A minibinder for a Reichenbachiella response regulatory domain

The target was a response regulatory domain-containing protein from Reichenbachiella.

Target sequence: MPNQKKVYVIDDDPILQKIMKKMLFNYNPEIEVALFLHGEEAIRQLKADTVLPDLIFLDINMPIMDAWDFIEAYELLNIPKVVIYILSSSIDYRDIDRAKGIDLIKDYLVKPLRKERLIEICELELK

Starting binder sequence: MKKDKKDEKEEKERKALKQFIIYLLYLKNLGVPDSTIKKLFEIYKNDDKPGDAIEEIREIIIKLI

Modelled complex:
């Protein structure tokens, strides 16, 4: 049986989470999508899960634990690397440049994420 | 200090507008009818406080998706 693909969406906006889940469902309804309003919740799930996600979409500007705090916490878990895409409404070049320096971050994406770009990412990362 | 308060208000309004536009573009990509998108735009345009408008719009969007 094929392995089920798992995607985390970490974003403090519940509407944007549901939109991403819908877009992923439209791409492939068999994808398991986990939604997290806070980076800390996602870290707790990564600690508890026996099966890691294949792909993480990570918002930058979240309360409590921003994207950079999440990445630091992820690295402290000492678990296998997971592909992370930042998906942000921010166009601050310091954030973009910082993301380029982090091996875990595959790309910096600006909201809204186009359907075509989502399909490209899913074909690359979830095949 | 006063400049900081004015800057905060302007930033909040700019963030609300940006967020509203992002929502509309996503909804259009998901196939939400233009008539519905026009109604959301009218709600946003006619509200005195854009931050409050975005919260009302969020409640409507949740029911659509």

All structures and binding outcomes described here were computed predictions, not measurements.

The first variant combined K18R, Q19M, Y23Q and R58K, and according to the prediction it held the target less well than the starting design, which remained the reference. Binder R18 lost the lysine's hydrogen bond to the backbone of target S89, and M19 lost the glutamine's bond to target D13. Binder Q23 still bonded to target D13 but no longer reached L16 there, while K58 stayed against target I15. The whole binder shifted, and no single change could be blamed.

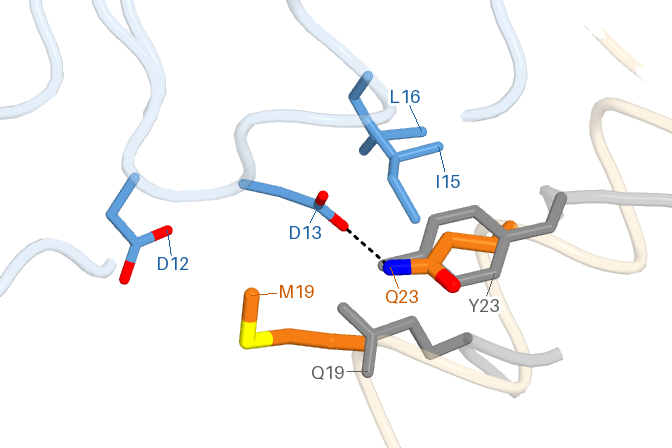
Y23Q and Q19M near target D12, D13, I15 and L16, with old side chains gray, new ones orange and target residues blue. Dashes in these pictures mark polar contacts in a single prediction; the description keeps to bonds found in a majority of the models.

With I22S, L25I, R58Y and I61P, the complex was expected to form far less readily. In the reference, I22 on the binder's first helix lay against target S89, K111 and P112, L25 met target P112, and R58 and I61 on the third helix met target I15. The variant could not be placed reliably. Serine offers little nonpolar surface and proline disrupts helices, so either may have contributed.

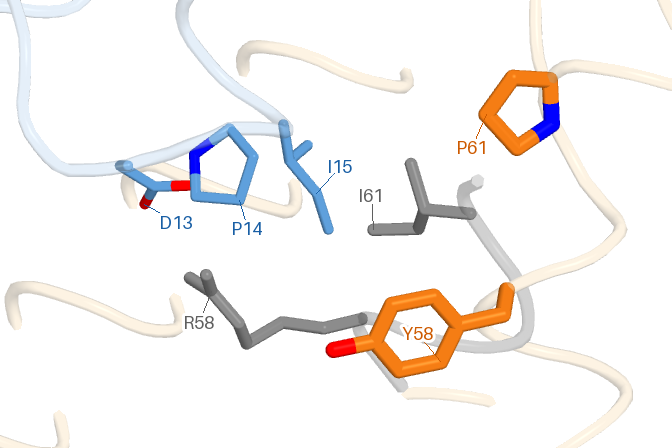
R58Y and I61P, overlaid on the reference pose, near target D13, P14 and I15.

Placed in the reference, K18P, Y23F, Y26F and I61V shifted predicted binding sharply for the worse, leaving no dependable arrangement of the two proteins. Binder Y23 had hydrogen-bonded to target D13, and Y26 to the backbone of target L113. Phenylalanine lacks the hydroxyl for such bonds, although the proline in the first helix was an equally plausible cause.

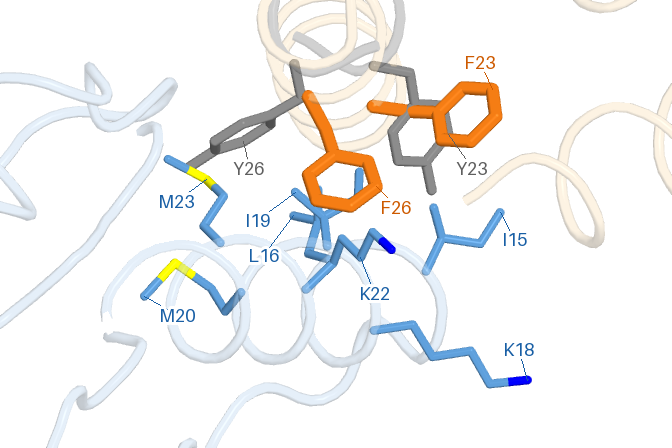
Y26F and Y23F, overlaid on the reference pose, near target I15, L16, I19 and M23.

Carrying K3L, L25G, N29Q and I65L, the binder formed a stronger predicted interaction, and this variant became the reference. Binder N29 had only grazed target K115, whereas the longer glutamine hydrogen-bonded to the backbone of target L113 and K115 and rested against R114 between them. The binder's terminal L65 kept its contact with target K18 and added target I19. Binder G25 scarcely met target P112, and position 3 stayed clear of the interface. The new backbone bonds were a likely source of the gain, though never tested alone.

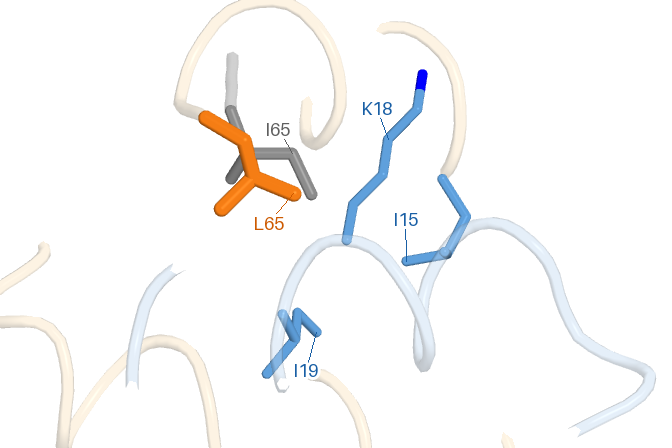
I65L beside target I15, K18 and I19.

K18M, I22L and Y26I were predicted to make the binder much worse at holding the target, and no trustworthy complex emerged. Binder Y26 had lain among target L16, I19, M23, P112 and L113. Isoleucine probably could not span that nonpolar patch, and it had no hydroxyl for the backbone bond. The other two changes may also have disturbed the fit around target S89.

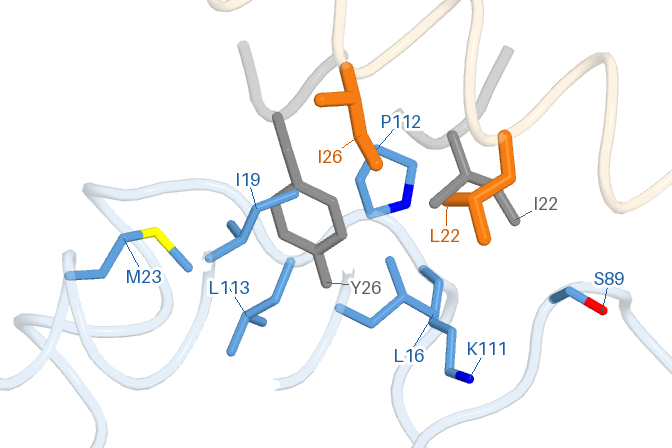
Y26I and I22L with target L16, I19, M23, S89, K111, P112 and L113.

After K18E, I22R and Y23L, the complex was expected to assemble much less readily. Its geometry was uncertain, so only the former contacts offered clues. Arginine put a long, charged side chain where binder I22 had fitted against target K111 and P112, leucine could not repeat the tyrosine's bond to target D13, and glutamate reversed the charge beside target S89.

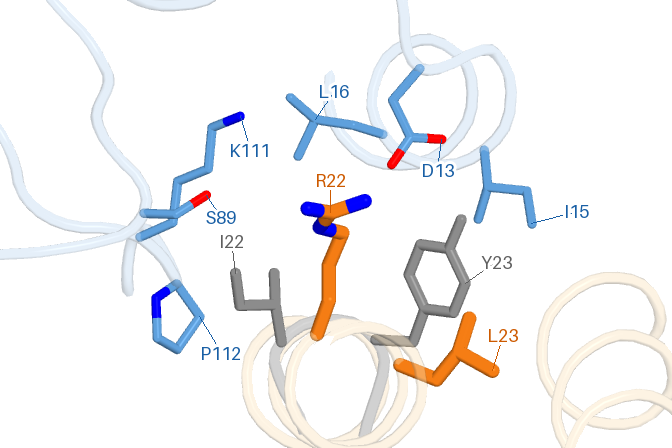
I22R and Y23L with target D13, I15, L16, S89, K111 and P112.

Introduced alone, K12E left predicted binding about where it was. Neither lysine nor glutamate at this first-helix position made a lasting contact with the target, which probably explained the indifference to charge. The change was not retained.

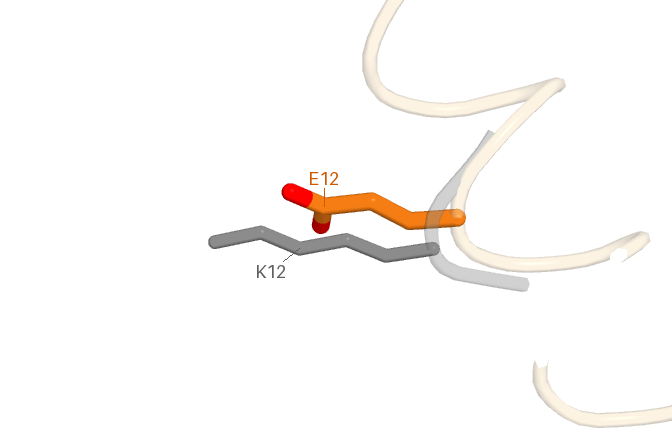
K12E, with no target residue near enough to be drawn.

With K18R, Q19M and R58E, the modelled interaction roughly matched that of the reference, which stayed in place. Binder R18 touched target S90 as well as S89, while M19 gave up the hydrogen bond to target D13 and only brushed the surface. Binder E58 lay against target I15 as arginine had, suggesting that this contact depended on the carbon stem of the side chain more than on its charged tip.

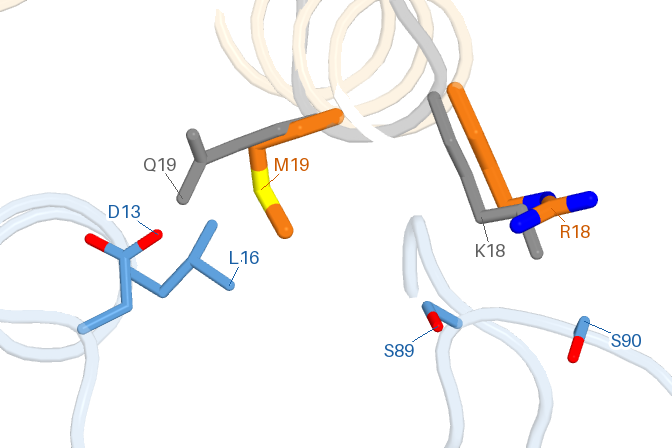
K18R and Q19M near target D13, L16, S89 and S90.

According to the prediction, I62D made the binder better at holding the target, and it was carried forward. On the third helix, the isoleucine's contact with target I15 gave way to a salt bridge with target K18. Nearby, binder I61 gained contacts with target K18 and I19, and the backbone of binder L64 bonded to target K22, while L65 lost target I19. The gain belonged to this one change, but could have arisen from the charge pairing or from the resettling of the helix end.

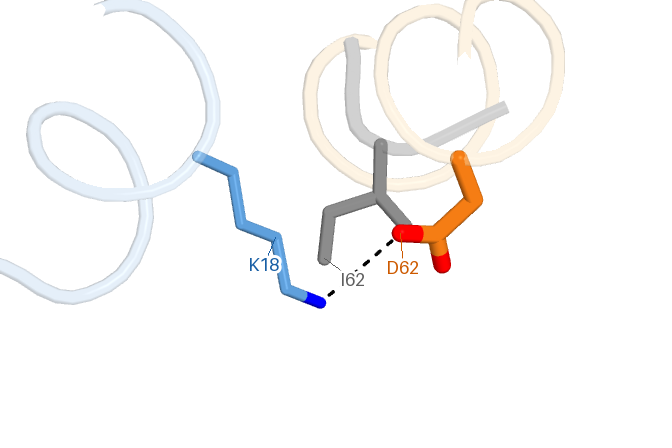
I62D and target K18, with the earlier binder overlaid on the new pose.

Once the binder underwent I22D, Y23M, Y26L and L65W, its complex was predicted to form far less readily. Binder D22 kept only target P112 among the isoleucine's partners. Binder M23 and L26 still touched nonpolar residues, but the tyrosines' hydrogen bonds to target D13 and L113 were gone, as were their contacts with target L16. Binder W65 added target I19, yet general hydrophobic contact seemed a poor substitute for the specific fit of the first helix.

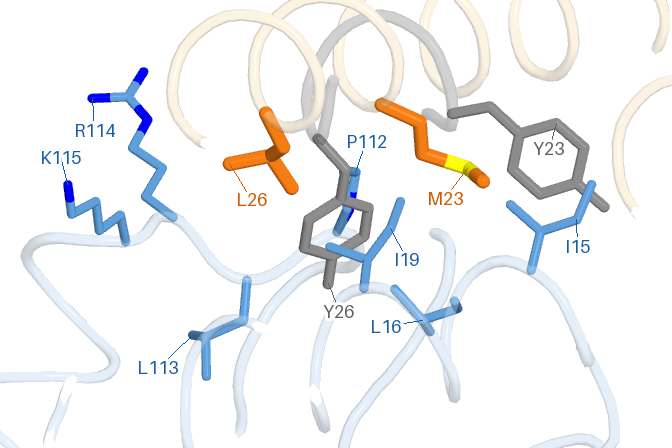
Y26L and Y23M near target I15, L16, I19, P112 and L113.

In the reference background, K18R, I22K, Q29H and L64F caused a large unfavorable shift in computed binding. Binder K22 left the isoleucine's site and paired with target D13, and the binder moved. Its H29 bonded to the target backbone at P112 instead of K115, while its R18 and F64 made no persistent contact. The new salt bridge apparently came at the expense of the original alignment.

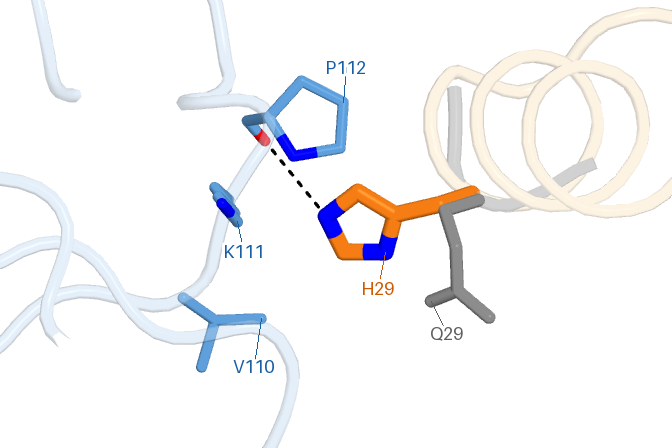
Q29H near target V110, K111 and P112, with the earlier binder overlaid on the new pose.

Bearing I22T, Y23H, Y26F and I61F, the binder made a much weaker predicted interaction than the reference. Binder T22 retained only target K111, and H23 kept the bond to target D13 but lost target L16. Binder F26 occupied much of the tyrosine's site, without reaching target M23 or bonding to the target's L113 backbone. Binder F61 traded target K18 for I15. Several modest losses seemed to add up, despite a new salt bridge from binder K15 to target D12.

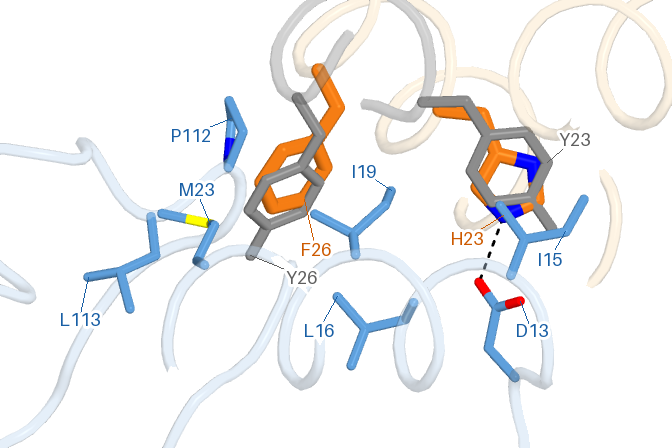
Y26F and Y23H with target D13, I15, L16, I19, M23, P112 and L113.

K18A, Q29F, I61K and L65K left the binder far worse at holding the target in the prediction, with no credible placement. Alanine and phenylalanine could not reproduce the side-chain bonds to the target backbone at S89 and K115. The new lysines also replaced nonpolar residues that had lain against target K18, so repulsion may have played a part.

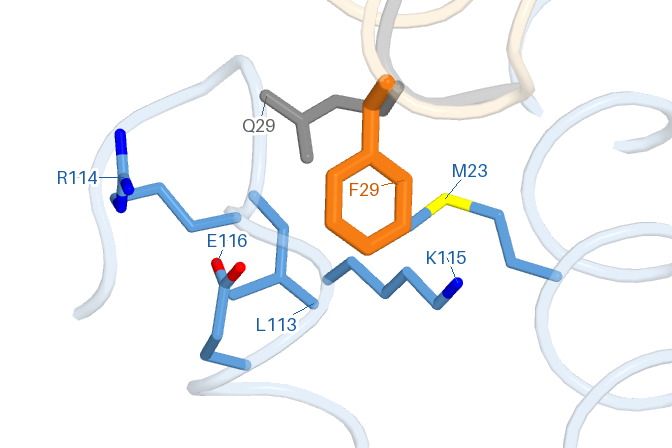
Q29F, overlaid on the reference pose, near target M23, L113, R114, K115 and E116.

With K5P, F20L and E56R, the complex was expected to form more readily, and this variant became the reference. None of these helical positions touched the target steadily, before or after. Elsewhere, binder D62 gained target I15 and L65 regained target I19, while binder K18 lost its bond to target S89 and binder I61 lost target K18. These mixed contacts did not explain the improvement.

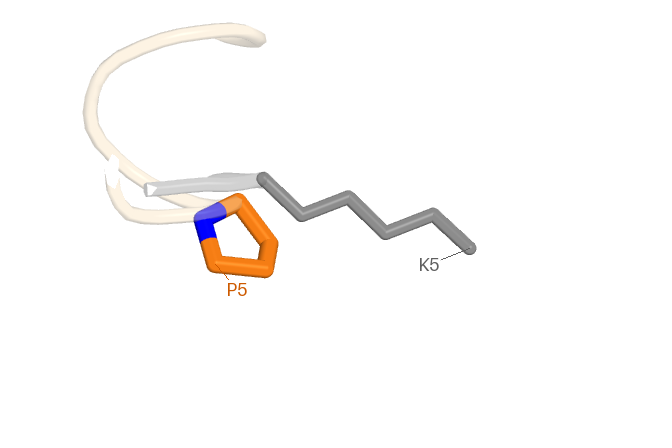
K5P, with no target residue close enough to be shown.

Set into this reference, Y26R, Q29M, R58H and L65Y moved predicted binding strongly in the unfavorable direction, and the binder's position became uncertain. Arginine brought a charge to the nonpolar site of binder Y26, and methionine lacked the amide with which binder Q29 had held the target backbone. Both were plausible causes, though inseparable from the changes facing target I15, K18 and I19.

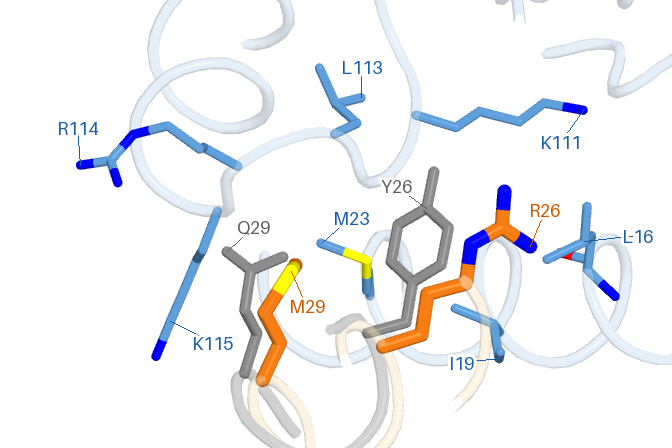
Y26R and Q29M, overlaid on the reference pose, near target L16, I19, M23, L113, R114 and K115.

Carrying L30F, I61A and L64I, the binder formed a far weaker modelled interaction than the reference. Binder F30 met target I19, K22 and M23 just as leucine had. Binder A61 lost a faint touch on target I15, as D62 lost its own contact there, and I64 only skimmed target K22. Such small differences did not account for so large a loss. Crowding by the ring or poorer packing within the binder remained possibilities.

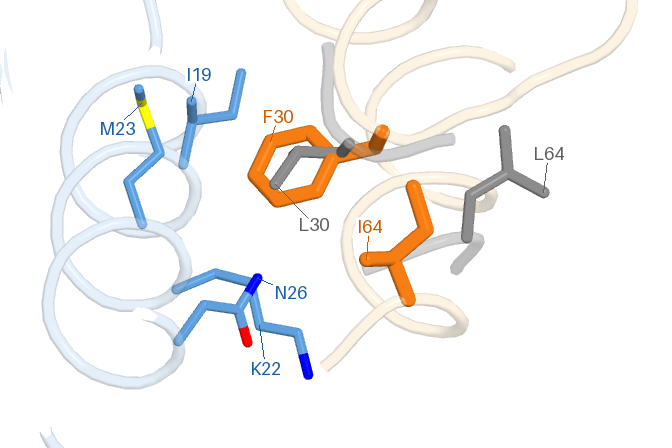
L30F and L64I beside target I19, K22, M23 and N26.

By the prediction, K12E, A16N, K49S and D62M made the binder neither better nor worse at holding the target, and they were not kept. The first three lay outside the interface. Binder M62 gave up the salt bridge but lay against target I15 and K18. This suggested that a negative charge was not essential there, and that a flexible nonpolar chain could serve about as well.

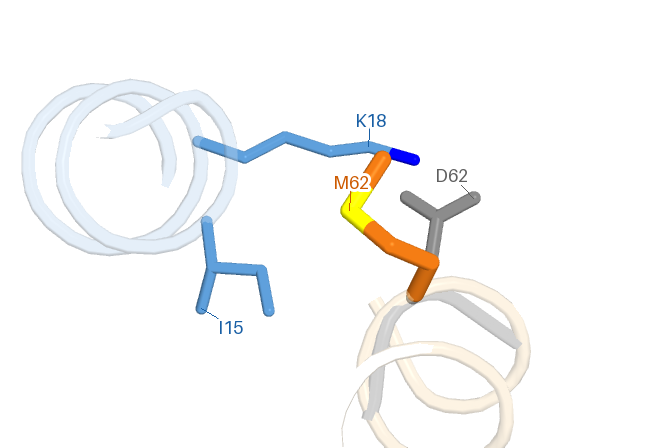
D62M with target I15 and K18.

After R58Q alone, the complex was expected to form about as readily as before, and the reference kept its arginine. Glutamine preserved the contact with target I15, as glutamate had earlier, again implying that charge mattered little at this position.

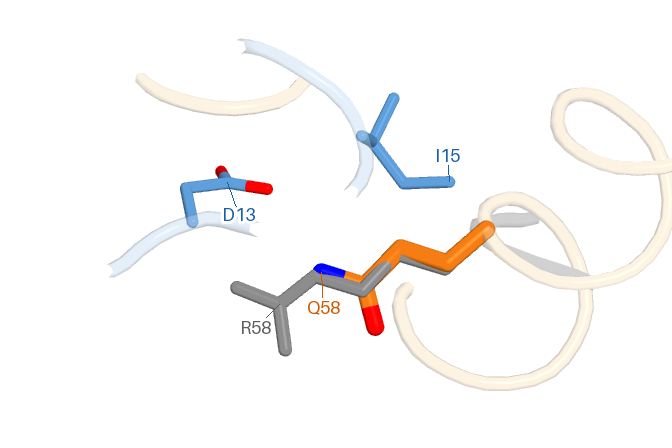
R58Q near target D13 and I15.

Y23N, placed alone in the reference, shifted predicted binding markedly for the worse. Asparagine still hydrogen-bonded to target D13 and touched target I15, but it exchanged target L16 for I19. Binder D62 also lost target I15, and a new salt bridge from binder R58 to target D13 did not compensate. The tyrosine's value therefore seemed to lie in combining its hydrogen bond with a ring large enough to cover target I15 and L16.

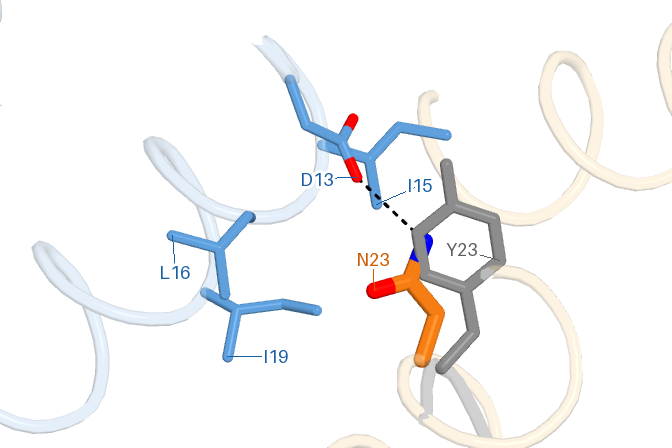
Y23N with target D13, I15, L16 and I19.

The best design overall carried K3L, K5P, F20L, L25G, N29Q, E56R, I62D and I65L. It was predicted to bind far better than the starting design, and its interface was modelled with confidence.

Final binder sequence: MKLDPKDEKEEKERKALKQLIIYLGYLKQLGVPDSTIKKLFEIYKNDDKPGDAIERIREIIDKLL

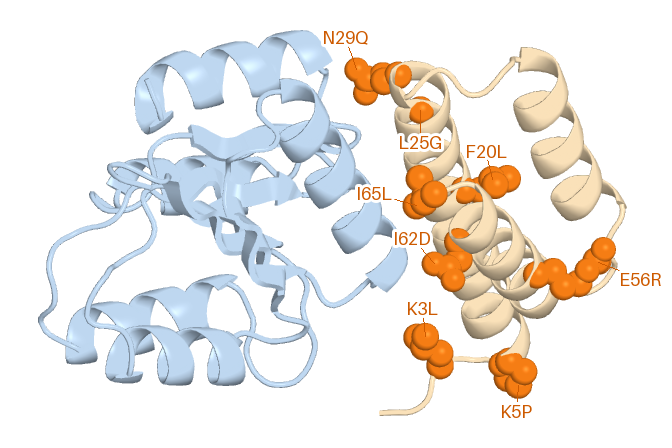
The whole final complex, with the target pale blue, the binder pale orange and side chains that differ from the start shown as orange spheres.

The predictions favored a binder whose first helix covered the target's nonpolar surface while bonding to polar groups at its edges. Binder Y23 did both, at target I15, L16 and D13, and a single change demonstrated its importance. Binder Y26 filled the patch around target I19, M23 and P112 and bonded to the target's L113 backbone, and binder I22 fitted against target S89, K111 and P112. Every variant that replaced either fared much worse, though always with other changes present. The favored helix also had a glutamine at 29, long enough to reach the target backbone, and a leucine at 30 against target I19, K22 and M23.

Other binder positions allowed more latitude. The bond from Q19 to target D13 appeared dispensable, position 58 accepted side chains of differing charge against target I15, and position 62 accepted aspartate or methionine beside target K18, with leucine at 65 completing that edge. The predictions argued against shrinking or charging positions 22 and 26, shrinking Y23, or removing the tyrosine hydroxyls, and more tentatively against prolines in the contacting stretches of helix and lysines facing target K18. New salt bridges did not make up for a poorer fit at the center of the interface.